# Substitutions in an antibody Fv directed at a DUF2188 domain

This site posed a problem of mixed chemistry: a binder had to accommodate aliphatic side chains on a helix and neighbouring strands, along with the amides and charged groups scattered among them. The target was a bacterial DUF2188 domain-containing protein. Nothing here was measured; all structures and effects on binding were computed.

Target sequence: MTIKNQHVTPHPSGGWQIKGAGNSRATLKTATQLEAVNRATQIAQNQKSELIIHRKNGQIREKNSYGNDKFPPRG

Starting Fv: VH: QVQLKESGPGLVAPSQSLSITCTVSGFSLTDYSVHWVRQPPGKGLEWLGVIDDDGDTYYNSALMSRLSINRDNSKSQVFLKLNSLQTDDTAIYYCARTKSLLYLYFDYWGQGTLVTVSA VL: DIQMTQSPASLSASVGETVTITCRASENVNRKLAWYQHKQGKSPQLLVYNADNLAEGVPSRFSGSGSGTQFSLKINSLQPEDFGSYYCQHGLLLPLTFGGGTKLEIK

Predicted starting complex, target first:
């Protein structure tokens, strides 16, 4: 299994998208950021990777690691 | 000290509009989401909607045709407007905040304001 | 929408007793479950987040447990200040929904 950090970013056509690091295509598009975050959390947990959540302006809003941390962030 | 405080009209007639202001202190509206929750008399808590730290709004689908949430970041205020009031809109209205999209829980609540919708 | 079913709806207990309140989600909410105390005339107060994390300032006689669809709040050695209403709330998706509440009364 290739470990790819998951990014939740604004989608160019509106809404939000989930992309693996280095991918040109979204894994999934969602209407809300929260929906994208919940779906990307499952992917990052399964892949033991990081989840990176971006603001609408592209800046990093929040990061979580699911693979390297014995005690992942509690929120 | 984190605080939220609701200010509302108290008594409002049916068919009119409700306006409530949530004034916050101790945090920036650009760092936290602010939600509205109400409790009708003798009933449980009902989530109404949210304005997130980016300014996007999301509403309870049962109310979204009548409900709007806005904010003024420079005044640290969040506004709830509910149109076409009915008597079953009588409730205590709260504002409350969340920080993380990963864990949606309300760490601070306002004291609540009672709004009575009565002829 | 995710429905939260809370039981019991009301509970009478004496100071010093241990009580447990349960909450069931209509679908898997993972660990995204919070508990609140709500006393008449006061604002709700966070007790537990992420199913089992005690909020700051909450006495250690409170504890939460569970994941997925089944959750519990336990209050050991009840004190007079513990009487009031308790609500669970899932934080998985919008809309956020609450359990119907449990009114805890002193006997």

Binder residues carry H: or L: for the heavy or light chain, and target residues have no prefix. Numbering is sequential along each chain and follows no antibody scheme. Each mutant was built on, and compared with, the running best.

## 1. H:L102Y, H:Y103H, L:R31E and L:N53Q

Introducing H:L102Y, H:Y103H, L:R31E and L:N53Q was predicted to lower binding. In the starting CDR-H3, H:Leu102 lay against Val37, Ile53, Glu62 and Asn64, while H:Tyr103 covered Pro73 to Gly75 and hydrogen-bonded to the Pro73 backbone. L:Asn53 touched Arg74, and L:Arg31 had no stable partner. The mutant could not be placed reliably, leaving the cause unresolved, and the starting design was kept.

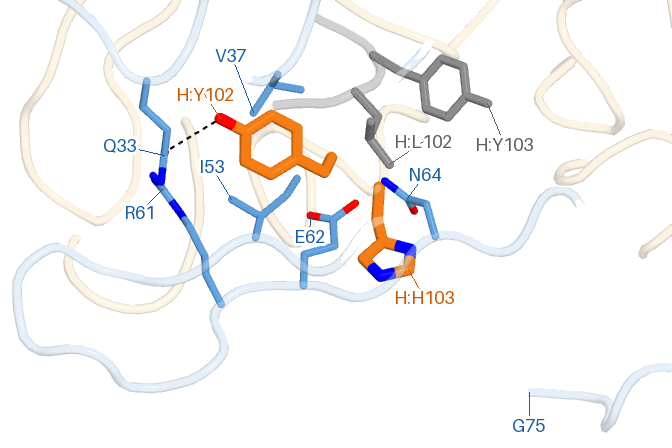
H:L102Y and H:Y103H near Val37, Ile53, Glu62, Asn64 and Gly75, with old side chains gray, new ones orange and target residues blue. These views use one predicted model apiece and draw its polar contacts as dashes; the description keeps to bonds found in a majority of the models.

## 2. H:D53R and L:K32L

H:D53R with L:K32L: a far worse predicted binder. H:Asp53 in CDR-H2 had formed salt bridges with Arg55 and Arg61, and L:Lys32 in CDR-L1 had hydrogen-bonded to Asn38. No dependable pose emerged, but an arginine facing arginines would plausibly be repelled, and a leucine side chain cannot hydrogen-bond. Neither substitution was retained.

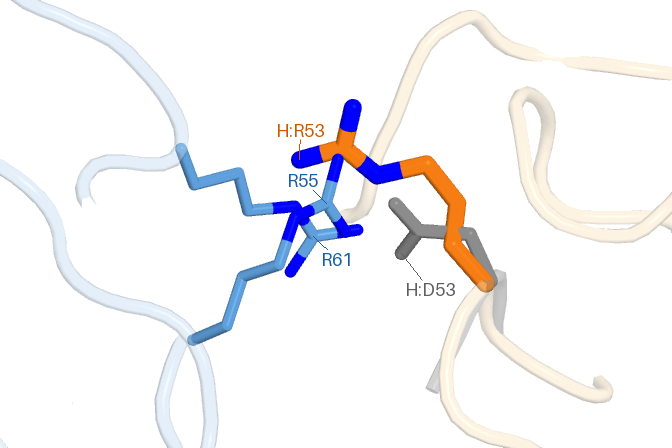
H:D53R overlaid on the earlier pose, beside Arg55 and Arg61.

## 3. H:S100N and L:L92I

H:S100N with L:L92I was flagged as probably much looser than the running best in the prediction. H:Ser100 had hydrogen-bonded to Glu62, and L:Leu92 in CDR-L3 had rested on Asn38. Both changes were chemically modest, and without a trustworthy pose the contacts could not explain the loss. The pair was dropped.

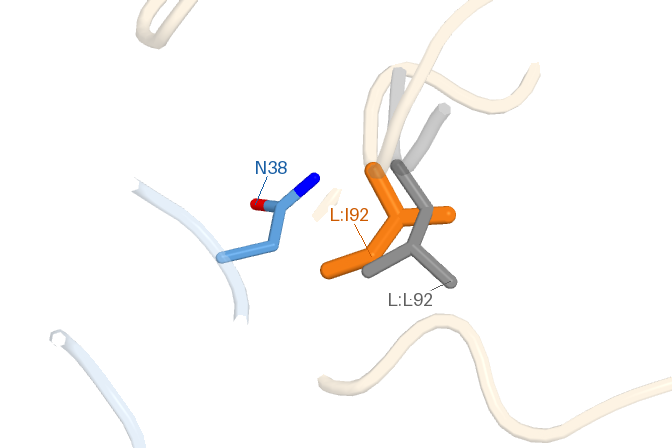
L:L92I superimposed on the earlier pose, next to Asn38.

## 4. H:L101I, H:L102I, L:L92F and L:L93R

Introducing H:L101I, H:L102I, L:L92F and L:L93R was expected to leave binding intact. Like the CDR-H3 leucines before them, the isoleucines covered Val37 and Ile53, and they also reached Leu34 and Leu51. L:Phe92 hydrogen-bonded to Asn38 through its backbone, while L:Arg93 remained peripheral. Elsewhere, losses included the salt bridge from H:Asp54 to Arg55. The hydrophobic patch appeared to accept either isomer, and the running best stood.

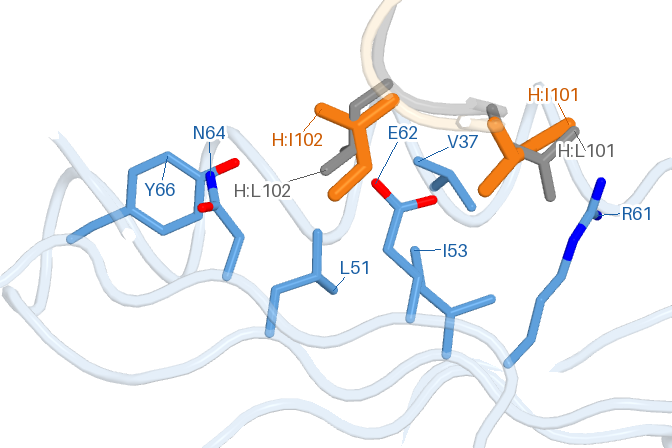
H:L101I and H:L102I among Val37, Leu51, Ile53, Arg61 and Glu62.

## 5. H:Y58T

H:Y58T: a far better predicted binder, and the new running best. H:Tyr58 in CDR-H2 had leaned on Thr32, whereas threonine only grazed Leu34. The pose shifted, bringing H:Asp52 onto Leu34, H:Asp56 onto Thr32 and H:Leu102 onto Leu51. H:Asp53 and H:Asp54 gave up their salt bridges to Arg55, and H:Asp56 stopped packing against Lys56. Since threonine itself touched so little, removing the rigid ring probably allowed a better overall fit.

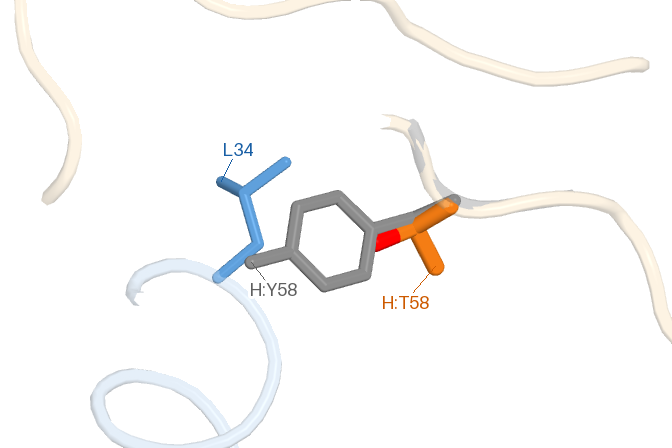
H:Y58T beside Leu34, with the old binder laid onto the new pose.

## 6. H:D52S, H:D54G, L:V29I and L:L93P

Modelling flagged H:D52S, H:D54G, L:V29I and L:L93P as probably far looser than the running best. H:Ser52 lost the contact with Leu34, and H:Gly54 lost the aspartate's marginal ones. L:Leu93 had lain against Thr41 and Gln42, but proline merely brushed Asn38. L:Ile29 stayed at the edge of Gln45, whose hydrogen bond to the L:Asn28 backbone disappeared. Poorer coverage of the helix may explain the result, and the set was discarded.

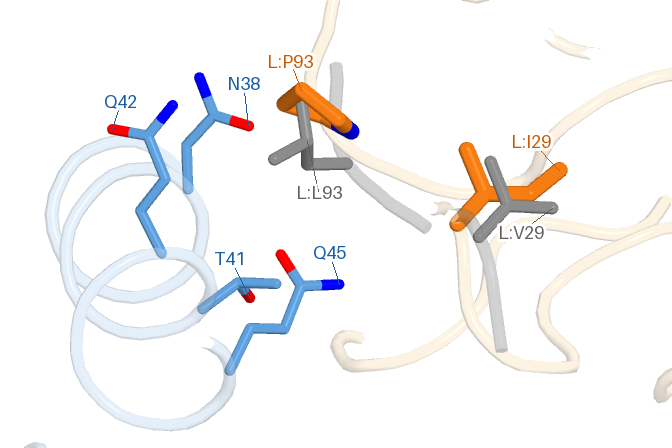
L:L93P and L:V29I with Asn38, Thr41, Gln42 and Gln45.

## 7. H:D54L and H:Y105F

Introducing H:D54L and H:Y105F was predicted to raise binding, and both were carried forward. H:Asp54 had only skimmed Trp16, Gln33 and Lys56, whereas leucine settled against Gln33. Neither H:Tyr105 nor H:Phe105 made lasting contact in this pose. Elsewhere, H:Leu101 gained packing with Val37 and L:Leu94 with Asn38. Exchanging an unpaired charge for nonpolar contact was a plausible cause, although the substitutions were not tested separately.

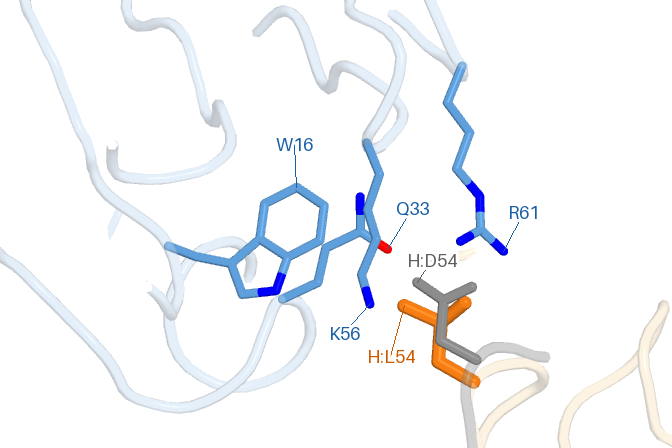
H:D54L with Trp16, Gln33, Lys56 and Arg61.

## 8. H:L101I and L:K32Y

H:L101I with L:K32Y: essentially no change in predicted binding. H:Ile101 kept Ile53, Arg61 and the backbone hydrogen bond to Glu62, but released Gln33 and Val37. L:Lys32 had by now been hydrogen-bonding to Tyr66; tyrosine packed against that residue and bonded to Asn64 instead. L:Leu92 also reached Gln45 and Tyr66. Gains and losses may have cancelled, and neither substitution was kept.

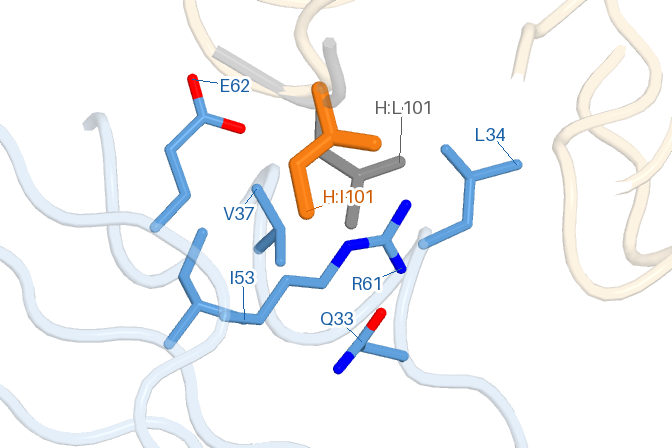
H:L101I amid Gln33, Val37, Ile53, Arg61 and Glu62.

## 9. H:D52T, H:T58M, H:Y103N and L:L93Y

The prediction flagged H:D52T, H:T58M, H:Y103N and L:L93Y as probably tighter than the running best, which this mutant replaced. H:Thr52 preserved the contact with Leu34, and the flexible H:Met58 extended over Leu34 and Asn38. Between them, H:Asp56 gained packing with Leu34 and hydrogen bonds to the backbone of Gln33 and Leu34. L:Tyr93 took over the leucine's place on Thr41 and Gln42.

In exchange, H:Asn103 lost the tyrosine's hydrogen bond and packing with Asn64, H:Leu101 left Gln33, and L:Lys32 lost its bond to Tyr66. Closer enclosure of Leu34 may have outweighed these losses, but no single substitution could be credited.

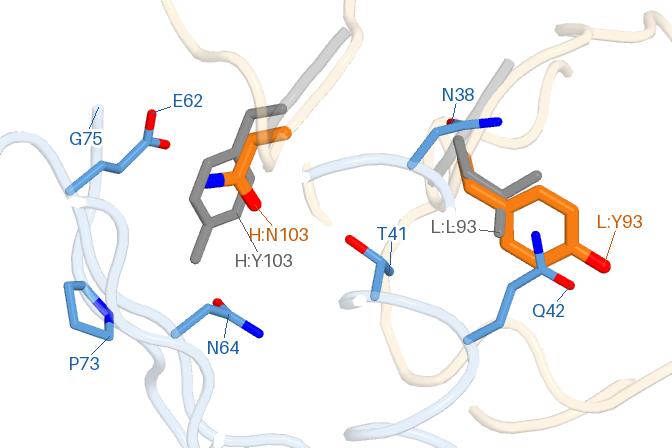
H:Y103N and L:L93Y with Thr41, Gln42, Glu62, Asn64 and Gly75.

## 10. H:T57Y and L:Y49G

Introducing H:T57Y and L:Y49G left computed binding about the same. In CDR-H2, H:Tyr57 only grazed Leu34, as threonine had, and the light-chain framework position had no stable target contact before or after. These large size changes probably mattered little because neither side chain was really engaged. The running best was unchanged.

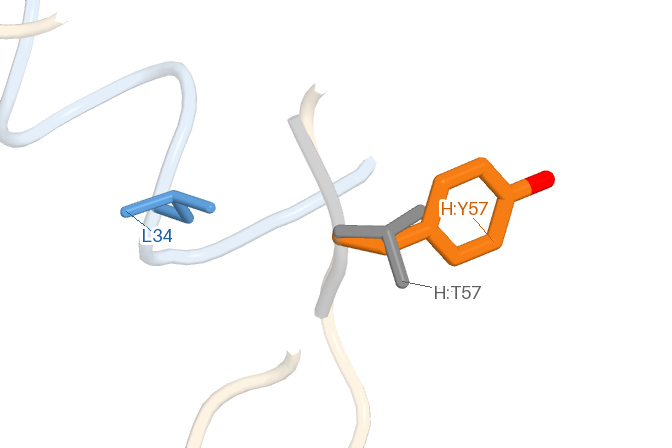
H:T57Y near Leu34.

## 11. H:T52W, H:D56T, H:T57Y and H:S100K

H:T52W, H:D56T, H:T57Y and H:S100K: a much worse binder in the model. H:Thr52 and H:Asp56 had held the helix around Leu34, with H:Thr57 at the margin, and H:Ser100 had hydrogen-bonded to Glu62. Tryptophan or lysine may have crowded sites suited to small residues, and H:Thr56 may have failed to bond to the target backbone. No reliable pose was available to distinguish these possibilities, and the mutant was set aside.

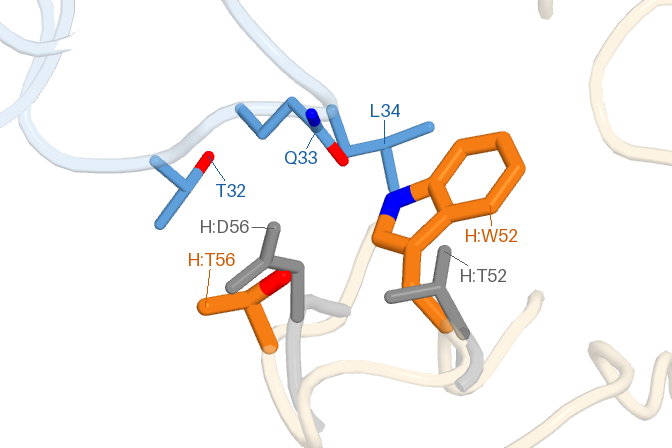
H:D56T and H:T52W placed on the earlier pose, with Thr32, Gln33 and Leu34.

## 12. H:T57V and L:V29T

H:T57V with L:V29T was flagged as probably indistinguishable from the running best in predicted binding. The positions stayed on the fringes of Leu34 and Gln45, respectively. Nearby, L:Asn30 traded its hydrogen bond with Gln45 for one with Asn64 and met Tyr66, apparently an even exchange. The pair was not adopted.

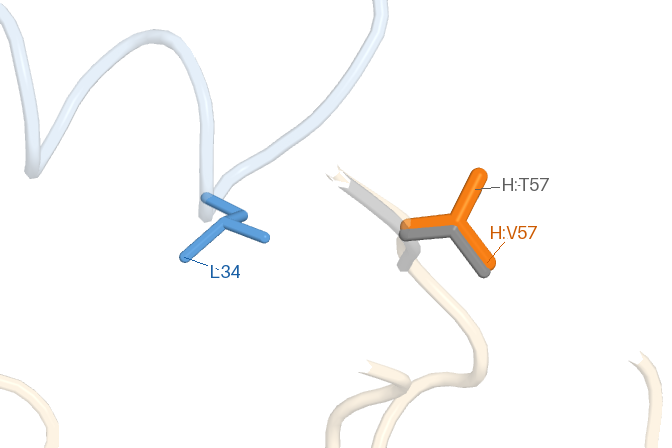
H:T57V next to Leu34.

## 13. H:Y32D, H:L54D, L:V29I and L:Y93E

Introducing H:Y32D, H:L54D, L:V29I and L:Y93E was predicted to lower binding sharply. The pose moved: where H:Leu54 had met Gln33, aspartate engaged Trp16, Arg55 and Lys56, and H:Asp53 regained its salt bridge to Arg55. However, H:Asp56 let go of Thr32 and Leu34, and L:Glu93 lost the tyrosine's hold on Thr41 and Gln42. H:Asp32 in CDR-H1 scarcely reached Arg61, and L:Ile29 had no stable partner. The new polar contacts apparently did not repay those lost on the helix, and the running best stood.

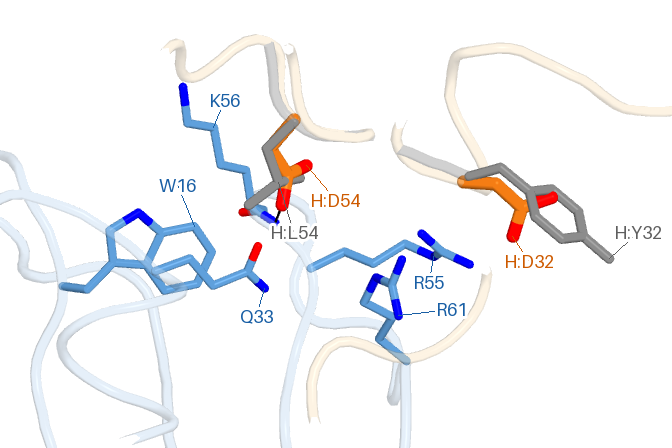
H:L54D and H:Y32D with Trp16, Gln33, Arg55, Lys56 and Arg61, the old binder overlaid on the new pose.

## 14. H:T57L

H:T57L: no appreciable change in expected binding. Leucine made only glancing contact with Leu34, like threonine, tyrosine and valine before it, suggesting that this side chain contributed little. It was not carried forward.

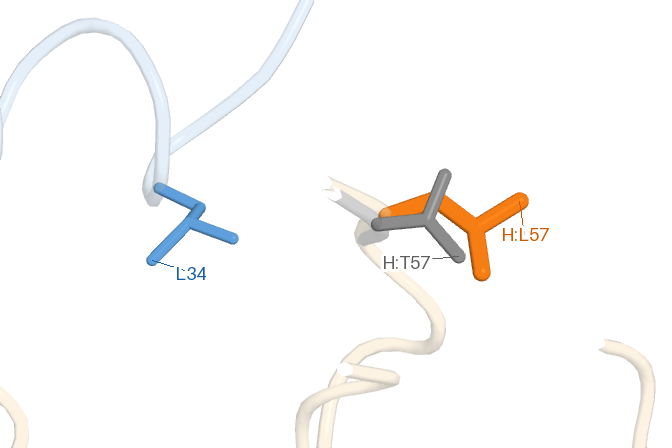
H:T57L alongside Leu34.

## 15. H:L102Y

Modelling flagged H:L102Y as probably looser than the running best. Tyrosine kept the leucine's packing along Glu62, Lys63 and Asn64 and added a hydrogen bond to the Lys63 backbone. It lost Leu51, Ile53 and the backbone hydrogen bond to Glu62, so the flat, polar-tipped ring seemed a poorer match for this aliphatic patch. Leucine was retained.

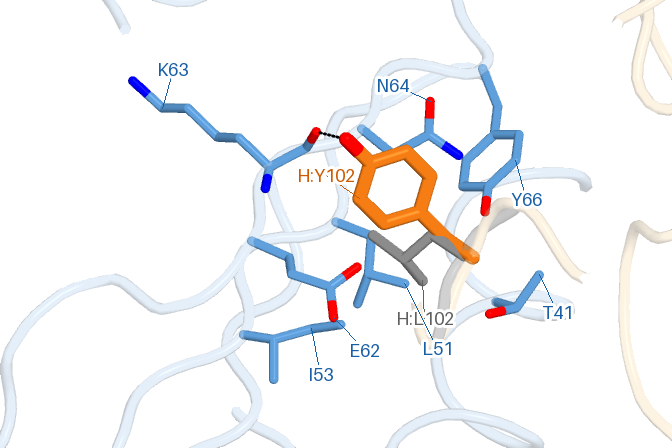
H:L102Y among Leu51, Ile53, Glu62, Lys63 and Asn64.

## The final design and the target's preferences

Mutant 9 was the overall best, with a confidently modelled interface and far better predicted binding than the start. Its net substitutions were H:D52T, H:D54L, H:Y58M, H:Y103N, H:Y105F and L:L93Y.

Final Fv: VH: QVQLKESGPGLVAPSQSLSITCTVSGFSLTDYSVHWVRQPPGKGLEWLGVITDLGDTMYNSALMSRLSINRDNSKSQVFLKLNSLQTDDTAIYYCARTKSLLNLFFDYWGQGTLVTVSA VL: DIQMTQSPASLSASVGETVTITCRASENVNRKLAWYQHKQGKSPQLLVYNADNLAEGVPSRFSGSGSGTQFSLKINSLQPEDFGSYYCQHGLYLPLTFGGGTKLEIK

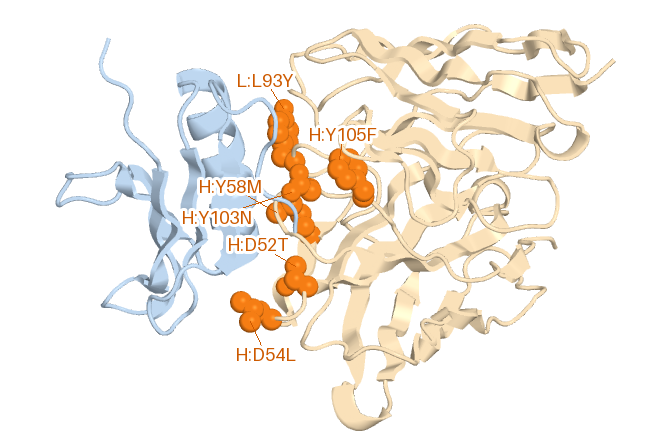
The final complex, with the target pale blue, the binder pale orange and side chains that differ from the start as orange spheres.

The predictions favored a binder that held both the helix and the strands. Around Thr32 to Asn38, this meant a compact H:Thr52, nonpolar H:Leu54 and H:Met58, and H:Asp56 accepting hydrogen bonds from the target backbone. Large hydrophobic or aromatic residues (L:Leu92, L:Tyr93 and L:Leu94) continued the coverage to Gln42. On the strands, the predictions favored aliphatic side chains at H:Leu101 and H:Leu102 over Leu51 and Ile53. Polar partners completed the interface: a small hydroxyl at H:Ser100 for Glu62, an acid at H:Asp53 for Arg61, and CDR-L1 hydrogen bonds to Gln45 and Asn64. H:Thr57 was readily replaced.

Single substitutions argued against tyrosine in place of H:Met58 or H:Leu102. Combined mutants argued, less specifically, against a positive charge replacing H:Asp53, bulk replacing H:Thr52 or H:Ser100, and proline or glutamate replacing L:Tyr93. Salt bridges to Arg55 were not favored when they came at the cost of packing around Leu34.